Mutating a nanobody against an EF-hand protein

The surface this nanobody covers is largely helical. It takes in nonpolar patches near both ends of the target's chain, along with charged side chains and stretches of loop. The target is an EF-hand domain-containing protein from Pancrustacea, and the sequence shown may be just one domain of it.

Target: MDKISAAQLEVLKRTFSMFDSDKSGFVPTNKIAGILNTLDIKFSEDDVVKKIETIDTGNEGKLNFDNFLIILGNYMAEDDEDDEAMYEELKEAFRLYDKEGNGYITTSTLKEILKELDNKLSDEDLDGIIEEIDEDGSGTVDFDEFMEMMTG

Starting nanobody: QVQLVESGGGLVQTGDSLRLSCAASGRTFSIIEMGWFRQAPGKERELVAAILVKAGDTYYADFAKGRFTISRDNAKNMLYLRMSSLKPEDTAVYYCAAYTRGLFSSGFRLREYWGQGTQVTVSS

The predicted pose of the binder on its target:
Amino acid sequence: MDKISAAQLEVLKRTFSMFDSDKSGFVPTNKIAGILNTLDIKFSEDDVVKKIETIDTGNEGKLNFDNFLIILGNYMAEDDEDDEAMYEELKEAFRLYDKEGNGYITTSTLKEILKELDNKLSDEDLDGIIEEIDEDGSGTVDFDEFMEMMTG
Amino acid sequence: QVQLVESGGGLVQTGDSLRLSCAASGRTFSIIEMGWFRQAPGKERELVAAILVKAGDTYYADFAKGRFTISRDNAKNMLYLRMSSLKPEDTAVYYCAAYTRGLFSSGFRLREYWGQGTQVTVSS
């Protein structure tokens, strides 16, 4: 997998070991969706089922580590250019909602923006982001602080 | 940006217990895994234990099983390593590590952050 960094590979090895509790060398295919979720990887359940069927041709219901990597490899491959495009879209969305140019928007508006731009974020993820940004509980988000947090 | 600060190291005797702490700050909402590593003099850095933040599942190196416990306080963004039955071979600098994913990435991208380390010395 030429798209997997050394750090990514080590995290995936540990994750595989965590879900191979019997040390059998295999992870059940019915746990793959849960693993993707715990790694915060967005996926379609139908897509995962299809990809597993492609790899688990004998329908054994389990994957060794190599096949696990092949499956997870379909969900890796991050593009730094995609990150930049998302940040620019967030900037534009923030400006659209801050029509008066105050330099801030409400936390509920920010939650809406983030959901529209990246629906991979769970409600727990969004609540965590909002709590980190809105330290004083004001209910508003300073644009400069938010952008620094997102780009830093 | 995630900052990690370890504490709790020191000089202890064989058989003692010790708890290491790691305070995480910054973009902690993006952390998917945290872990403890150690590096003894003349040796390479090695994993001690890891924990998946969302699922809570843990992983231990063989030498740590039964003696060390990793845990996390999600509300306080604190990672702990409780070490018991300490041996001289546990003498090392212990490092906290955090692994984050890109917030807006469509796929799995991992960034790695390390603390400064805390010295644990176990006398015989």

All structures and binding effects here come from computer prediction, not laboratory tests. Residues are numbered sequentially along each chain rather than by an antibody scheme. Each step mutates the current lead, meaning the best design so far, and is compared with it.

Step 1 makes I32V and E33D in CDR1, and the mutant looks like a step backward in predicted binding. The binder's Ile32 rests against the target's Leu39 and Asp40, while its Glu33 touches Val11 and forms a salt bridge with Arg14. Both replacements are a carbon shorter and may fall short of these partners, but the mutant has no reliable placement to confirm this.

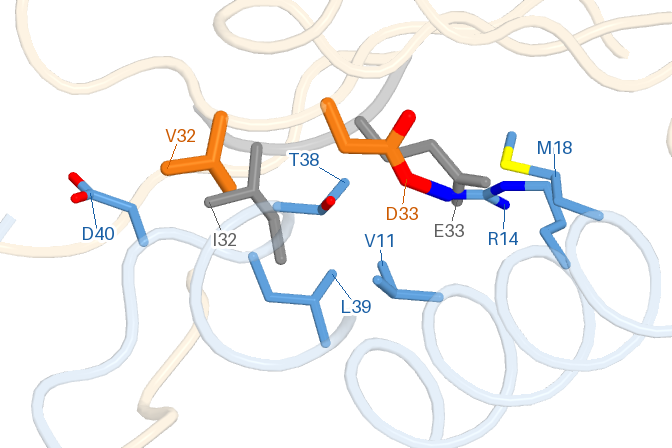
E33D and I32V near the target's Val11, Arg14, Leu39 and Asp40, with old side chains in gray, new ones in orange and target residues in blue. Dashes in these pictures mark polar contacts in a single prediction; the description keeps to bonds found in a majority of the models.

If D57N in CDR2 and Y99S in CDR3 are made in step 2, the binder is predicted to bind worse. Its Asp57 lies against the target's Met18, and its Tyr99 against Val11. Losing the aromatic ring is the larger chemical change, but the new arrangement is uncertain and neither mutation can be singled out.

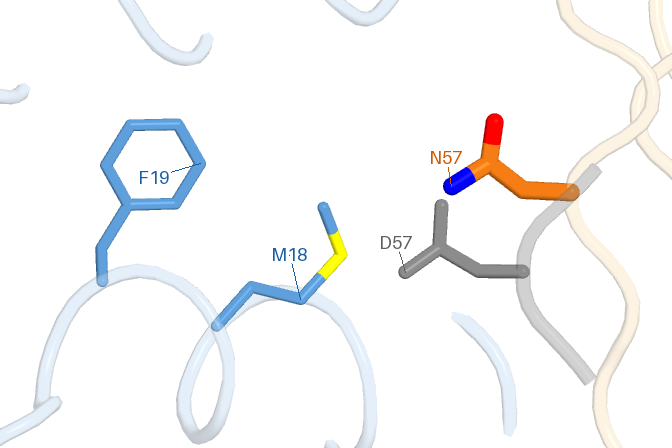
D57N beside the target's Met18 and Phe19.

Step 3 introduces G102L and S106Y in CDR3, and the predicted effect on binding is favorable. Neither original residue has a steady contact. Now the binder's Tyr106 lies against the target's Asp82 and Met86, while its Leu102 grazes Asp83 and Tyr87. The larger side chains plausibly fill unused space, and both pass into the current lead.

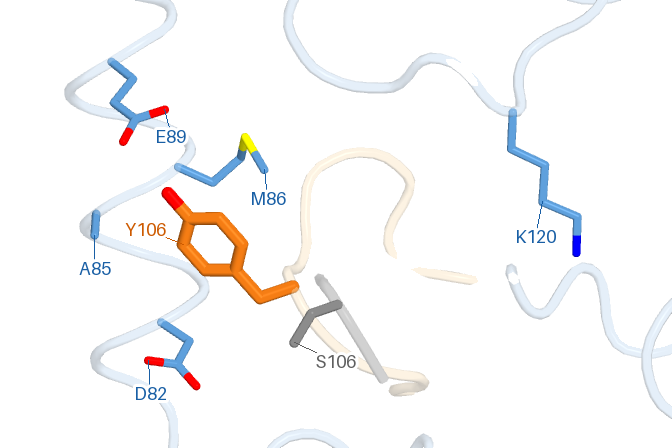
S106Y near the target's Asp82, Ala85, Met86 and Glu89.

Step 4 combines R101W, L103A, Y106F and G107Y in CDR3, and the mutant looks like a setback in the model. The binder shifts, and position 101 leaves the target's Asp40 for Gln8 and Leu39. Its Ala103 hardly reaches Leu121, where leucine met both Leu121 and Ile129, and its Phe106 keeps Met86 but loses Asp82. A new hydrogen bond from the binder's Tyr107 to Asp83 apparently cannot make up for the losses.

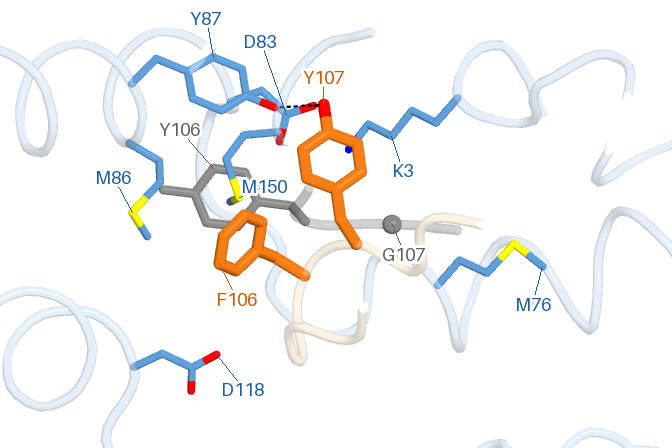
Y106F and G107Y near the target's Met76, Asp83, Met86 and Tyr87.

With F108W alone in step 5, the binder is expected to bind better. This CDR3 phenylalanine sits among the target's Leu39, Ile41 and Met76. Tryptophan keeps those neighbors, also meets Gln8 and Leu12, and hydrogen-bonds to the backbone of Leu39. The pocket seems to suit a larger ring with a hydrogen bond donor, and Trp108 joins the current lead.

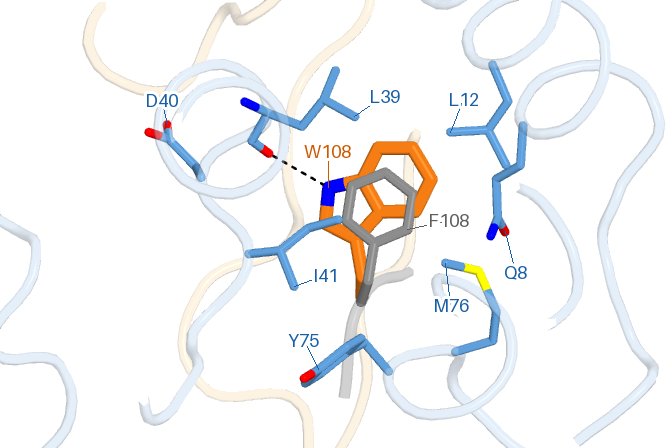
F108W among the target's Gln8, Leu12, Leu39, Ile41 and Met76.

Step 6 makes G26Y in CDR1 with S105Y, G107I and W108M in CDR3, and the computed effect is strongly detrimental. The mutations remove the binder's Trp108 ring and the hydroxyl of its Ser105, which hydrogen-bonds to the target's Asp83, while replacing two flexible glycines with bulky residues. Any of these could matter, and no dependable complex emerges.

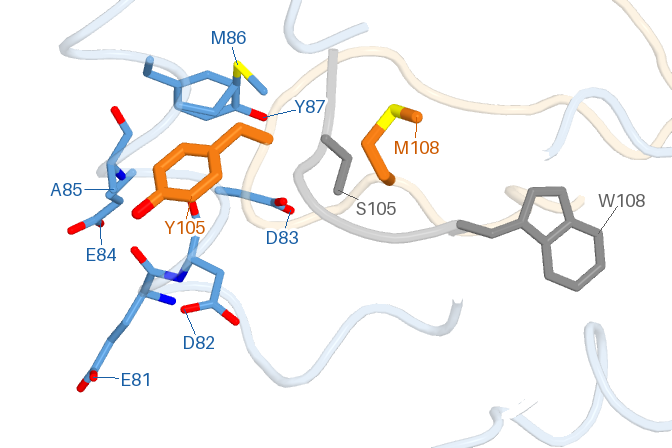
W108M and S105Y laid onto the earlier design's pose, near the target's Asp82, Asp83 and Met86.

Step 7 brings K54S in CDR2 with R101Q, L103P and G107R in CDR3, and the mutant looks like a large improvement in predicted binding. The binder's Ser54 gives up lysine's salt bridge with the target's Asp40, while its Gln101 keeps arginine's hydrogen bond to that residue's backbone. The binder settles differently: Pro103 meets the target's Leu117 and Met150 instead of Ile129, and Arg107 lies against Met76 and Ala77, which glycine only brushed.

The binder's Phe29 also moves onto the target's Leu114, Leu117 and Met149. Proline may stiffen the loop in a shape that fits this nonpolar patch, though the credit belongs to the set. All four mutations enter the current lead.

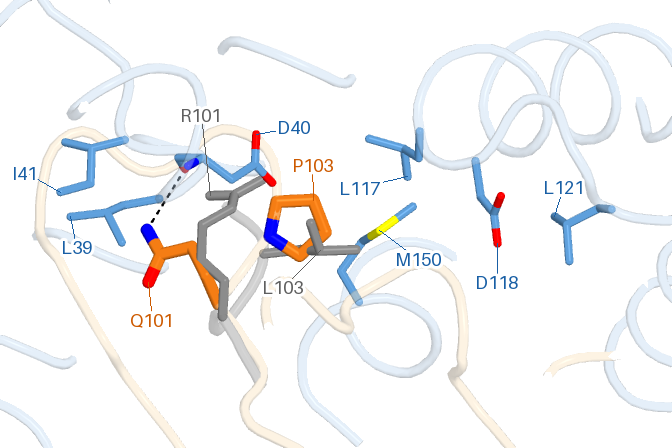
L103P and R101Q near the target's Asp40, Leu117 and Met150.

If Y106K is made in step 8, predicted binding gets worse. The binder's Tyr106 now lies against the target's Lys42 and Glu89 and hydrogen-bonds to Glu92. Lysine keeps Glu89 and forms a salt bridge with Glu92, but loses Lys42. The ring's broad surface appears to be worth more than an added charge pair.

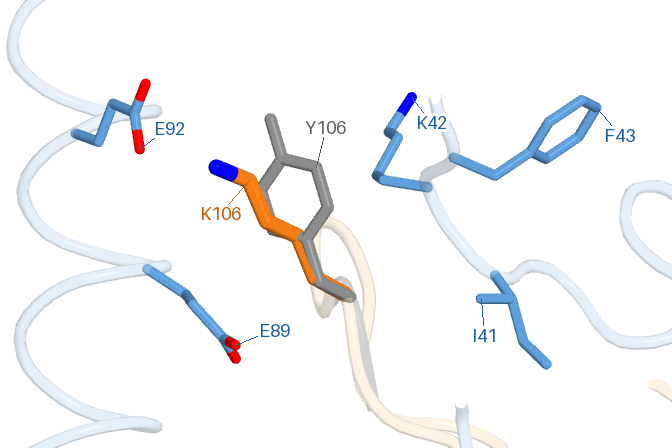
Y106K near the target's Lys42, Glu89 and Glu92.

Step 9 pairs L52K and Y59D in CDR2 with F104W and Y106L in CDR3, and the modelled effect is severely detrimental. The binder's Leu52 and Tyr59 both cover the target's Met18, an awkward neighbor for new charges. Its Phe104 is enclosed by the target's Ala93, Tyr97, Ile113, Leu117, Phe146 and Met150, where tryptophan may not fit. These remain guesses, since the mutant cannot be placed reliably.

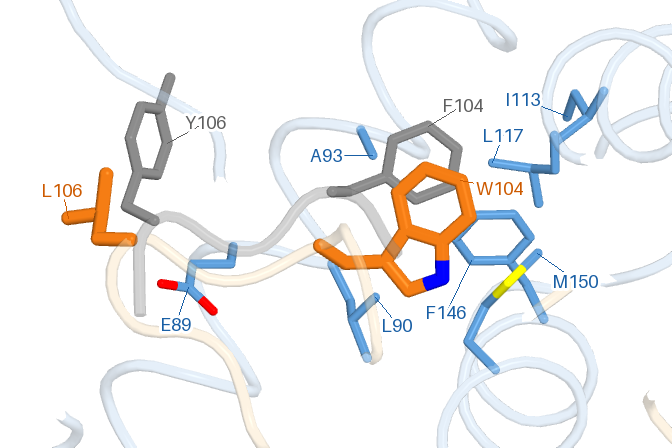
F104W and Y106L laid onto the earlier design's pose, near the target's Glu89, Ala93, Ile113, Leu117 and Phe146.

Step 10 makes T28N in CDR1 with Y99R, Y106L and E112D in CDR3, and the mutant looks like a long step backward in the prediction. The binder's Thr28 and Glu112 only skim the target, whereas its Tyr99 and Tyr106 make steady contacts with Val11 and around Glu89. The lost rings are the likelier cause, although the binding geometry is unresolved.

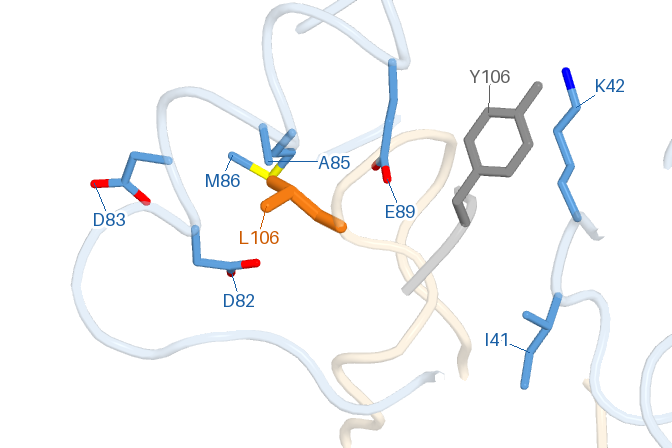
Y106L laid onto the earlier design's pose, near the target's Lys42, Met86 and Glu89.

With D57I and Y59H in CDR2 at step 11, the binder is expected to bind about equally well. Its Ile57 keeps the target's Met18 and adds Phe19. Its His59 stays against Arg14 and Met18, like tyrosine, and hydrogen-bonds to Ser17. This edge seems tolerant of changes that keep Met18 covered, but the current lead stays as it is.

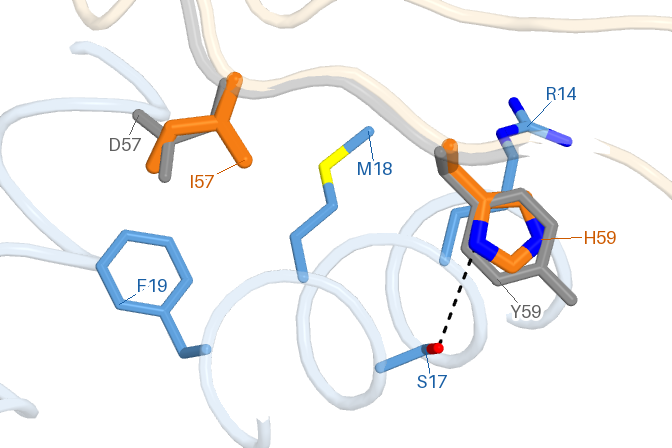
Y59H and D57I beside the target's Arg14, Ser17, Met18 and Phe19.

Step 12 spreads R27E, Y59R, Y99S and Y106S across all three CDRs, and the predicted effect is very unfavorable. The binder's Arg27, which touches the target's Gly152, reverses charge, and three tyrosine rings disappear. Arginine at binder position 59 could also repel the target's Arg14. With no trustworthy structure, these causes cannot be separated.

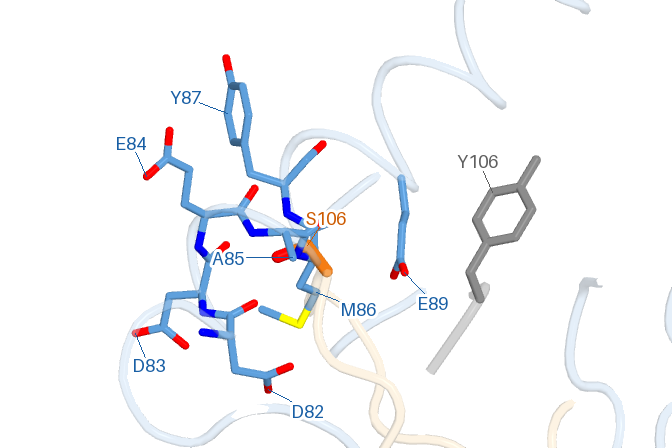
Y106S laid onto the earlier design's pose, near the target's Asp82, Met86 and Glu89.

Step 13 makes F29S in CDR1 with L102S, R107H and W108F in CDR3, and the mutant looks much worse in the model. The binder's Ser29 leaves the target's Leu114, Leu117 and Met149 to hydrogen-bond with Glu132, and its Ser102 loses leucine's firm contact with Met86, Met150 and Thr151. Its His107 and Phe108 keep most of their old neighbors. The lost nonpolar contacts probably contribute, as may undoing F108W.

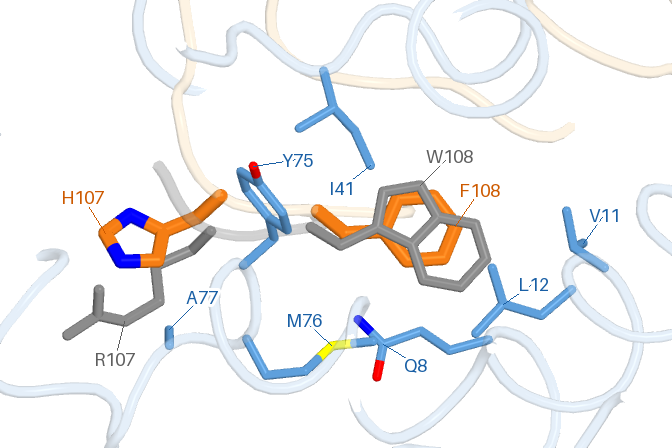
W108F and R107H among the target's Gln8, Leu12, Ile41, Tyr75 and Met76.

If Y99R is made alone in step 14, the binder is predicted to bind far worse. Arginine still touches the target's Val11 and even adds Ala7, but it brings a positive charge close to the target's Arg14. Repulsion and the missing ring are plausible causes, and this mutation may also account for much of the loss in step 10.

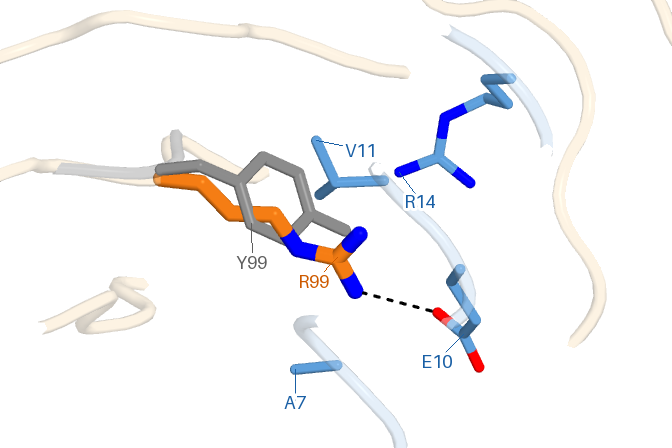
Y99R near the target's Ala7, Glu10, Val11 and Arg14.

Step 15 makes P103F and Y106G in CDR3, and the computed effect is sharply detrimental. Position 103 leaves the target's Leu117 and Met150 for Ile41, Lys42 and Tyr75, and the binder's Gly106 loses tyrosine's hold on Glu89 and Glu92. Its Phe29 also comes off the nonpolar patch. Removing a proline while adding a glycine may leave the loop too loose to hold its shape.

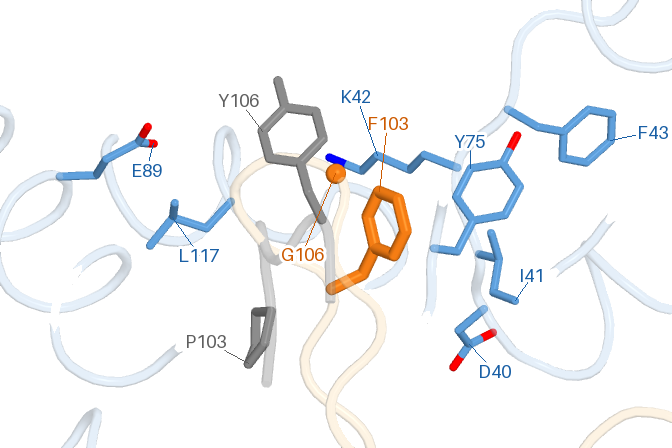
P103F and Y106G near the target's Ile41, Lys42, Tyr75, Glu89 and Leu117.

Step 16 makes Y99F and R109S in CDR3, and the mutant looks like a major setback for predicted binding. The binder's Phe99 still meets the target's Val11. Its Ser109 loses arginine's salt bridges with Asp82 and Glu89 and its contact with Met86. That makes R109S the stronger suspect, though the missing tyrosine hydroxyl may matter too.

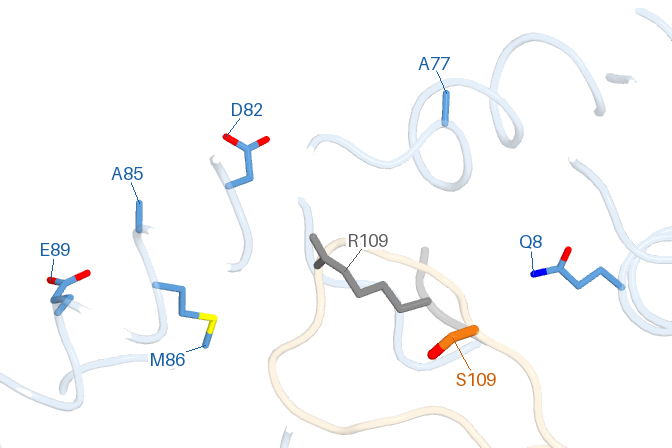
R109S near the target's Asp82, Met86 and Glu89.

If F29K, S54H, F104D and R109N are made across the three CDRs in step 17, the binder is expected to bind far worse. It shifts, and its Asp104 lies outside the pocket that phenylalanine filled, only grazing the target's Lys42 and Asp125. Its Lys29 and Asn109 have no steady partners, although His54 does settle against the target's Thr38. Charges are costly to bury, which probably explains why positions 29 and 104 leave their nonpolar sites.

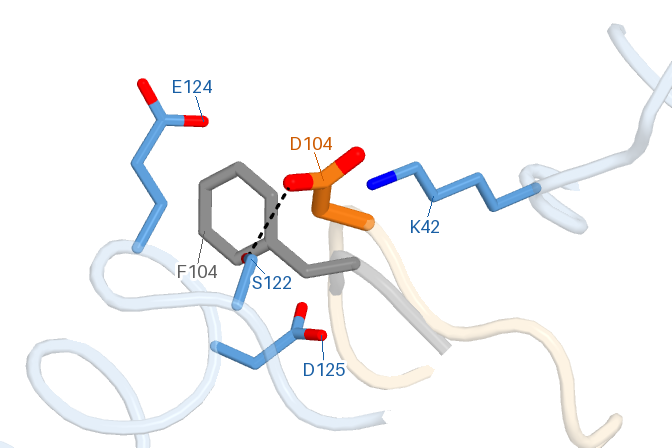
F104D near the target's Lys42 and Asp125, with the old binder laid onto the new pose.

The best design overall is the lead from step 7, carrying K54S, R101Q, G102L, L103P, S106Y, G107R and F108W. It is predicted to bind far better than the starting nanobody, and its interface is modelled with confidence.

Final nanobody: QVQLVESGGGLVQTGDSLRLSCAASGRTFSIIEMGWFRQAPGKERELVAAILVSAGDTYYADFAKGRFTISRDNAKNMLYLRMSSLKPEDTAVYYCAAYTQLPFSYRWRLREYWGQGTQVTVSS

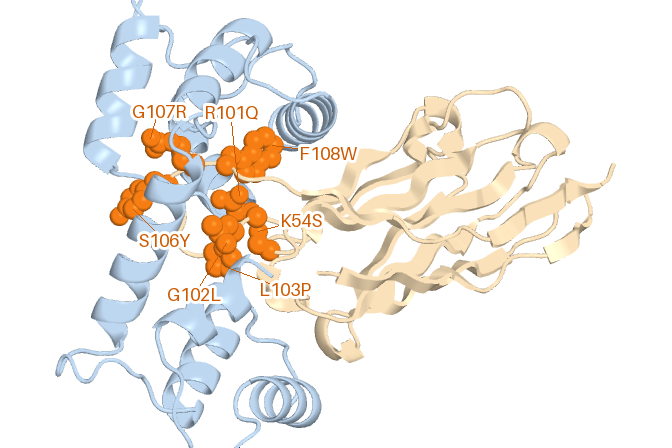
The whole final complex, with the target in pale blue, the binder in pale orange and side chains that differ from the start as orange spheres.

For this target, the predictions favor a CDR3 that reaches both nonpolar regions. The binder's Trp108 fills the pocket around the target's Leu12, Leu39, Ile41 and Met76, while its Phe29, Leu102, Pro103 and Phe104 cover the region around the target's Leu117, Met149 and Met150. Between them, the favored binder residues are Tyr106 by the target's Lys42, Glu89 and Glu92, and Arg109 by Asp82 and Glu89. A ring at binder position 99 suits the target's Val11, and positions 57 and 59 allow some variety.

The predictions disfavor a positive charge at position 99 near the target's Arg14, trading the Tyr106 ring for a salt bridge, and small or charged residues in the nonpolar sites. The evidence is firmest for binder positions 99, 106 and 108, which were each mutated alone.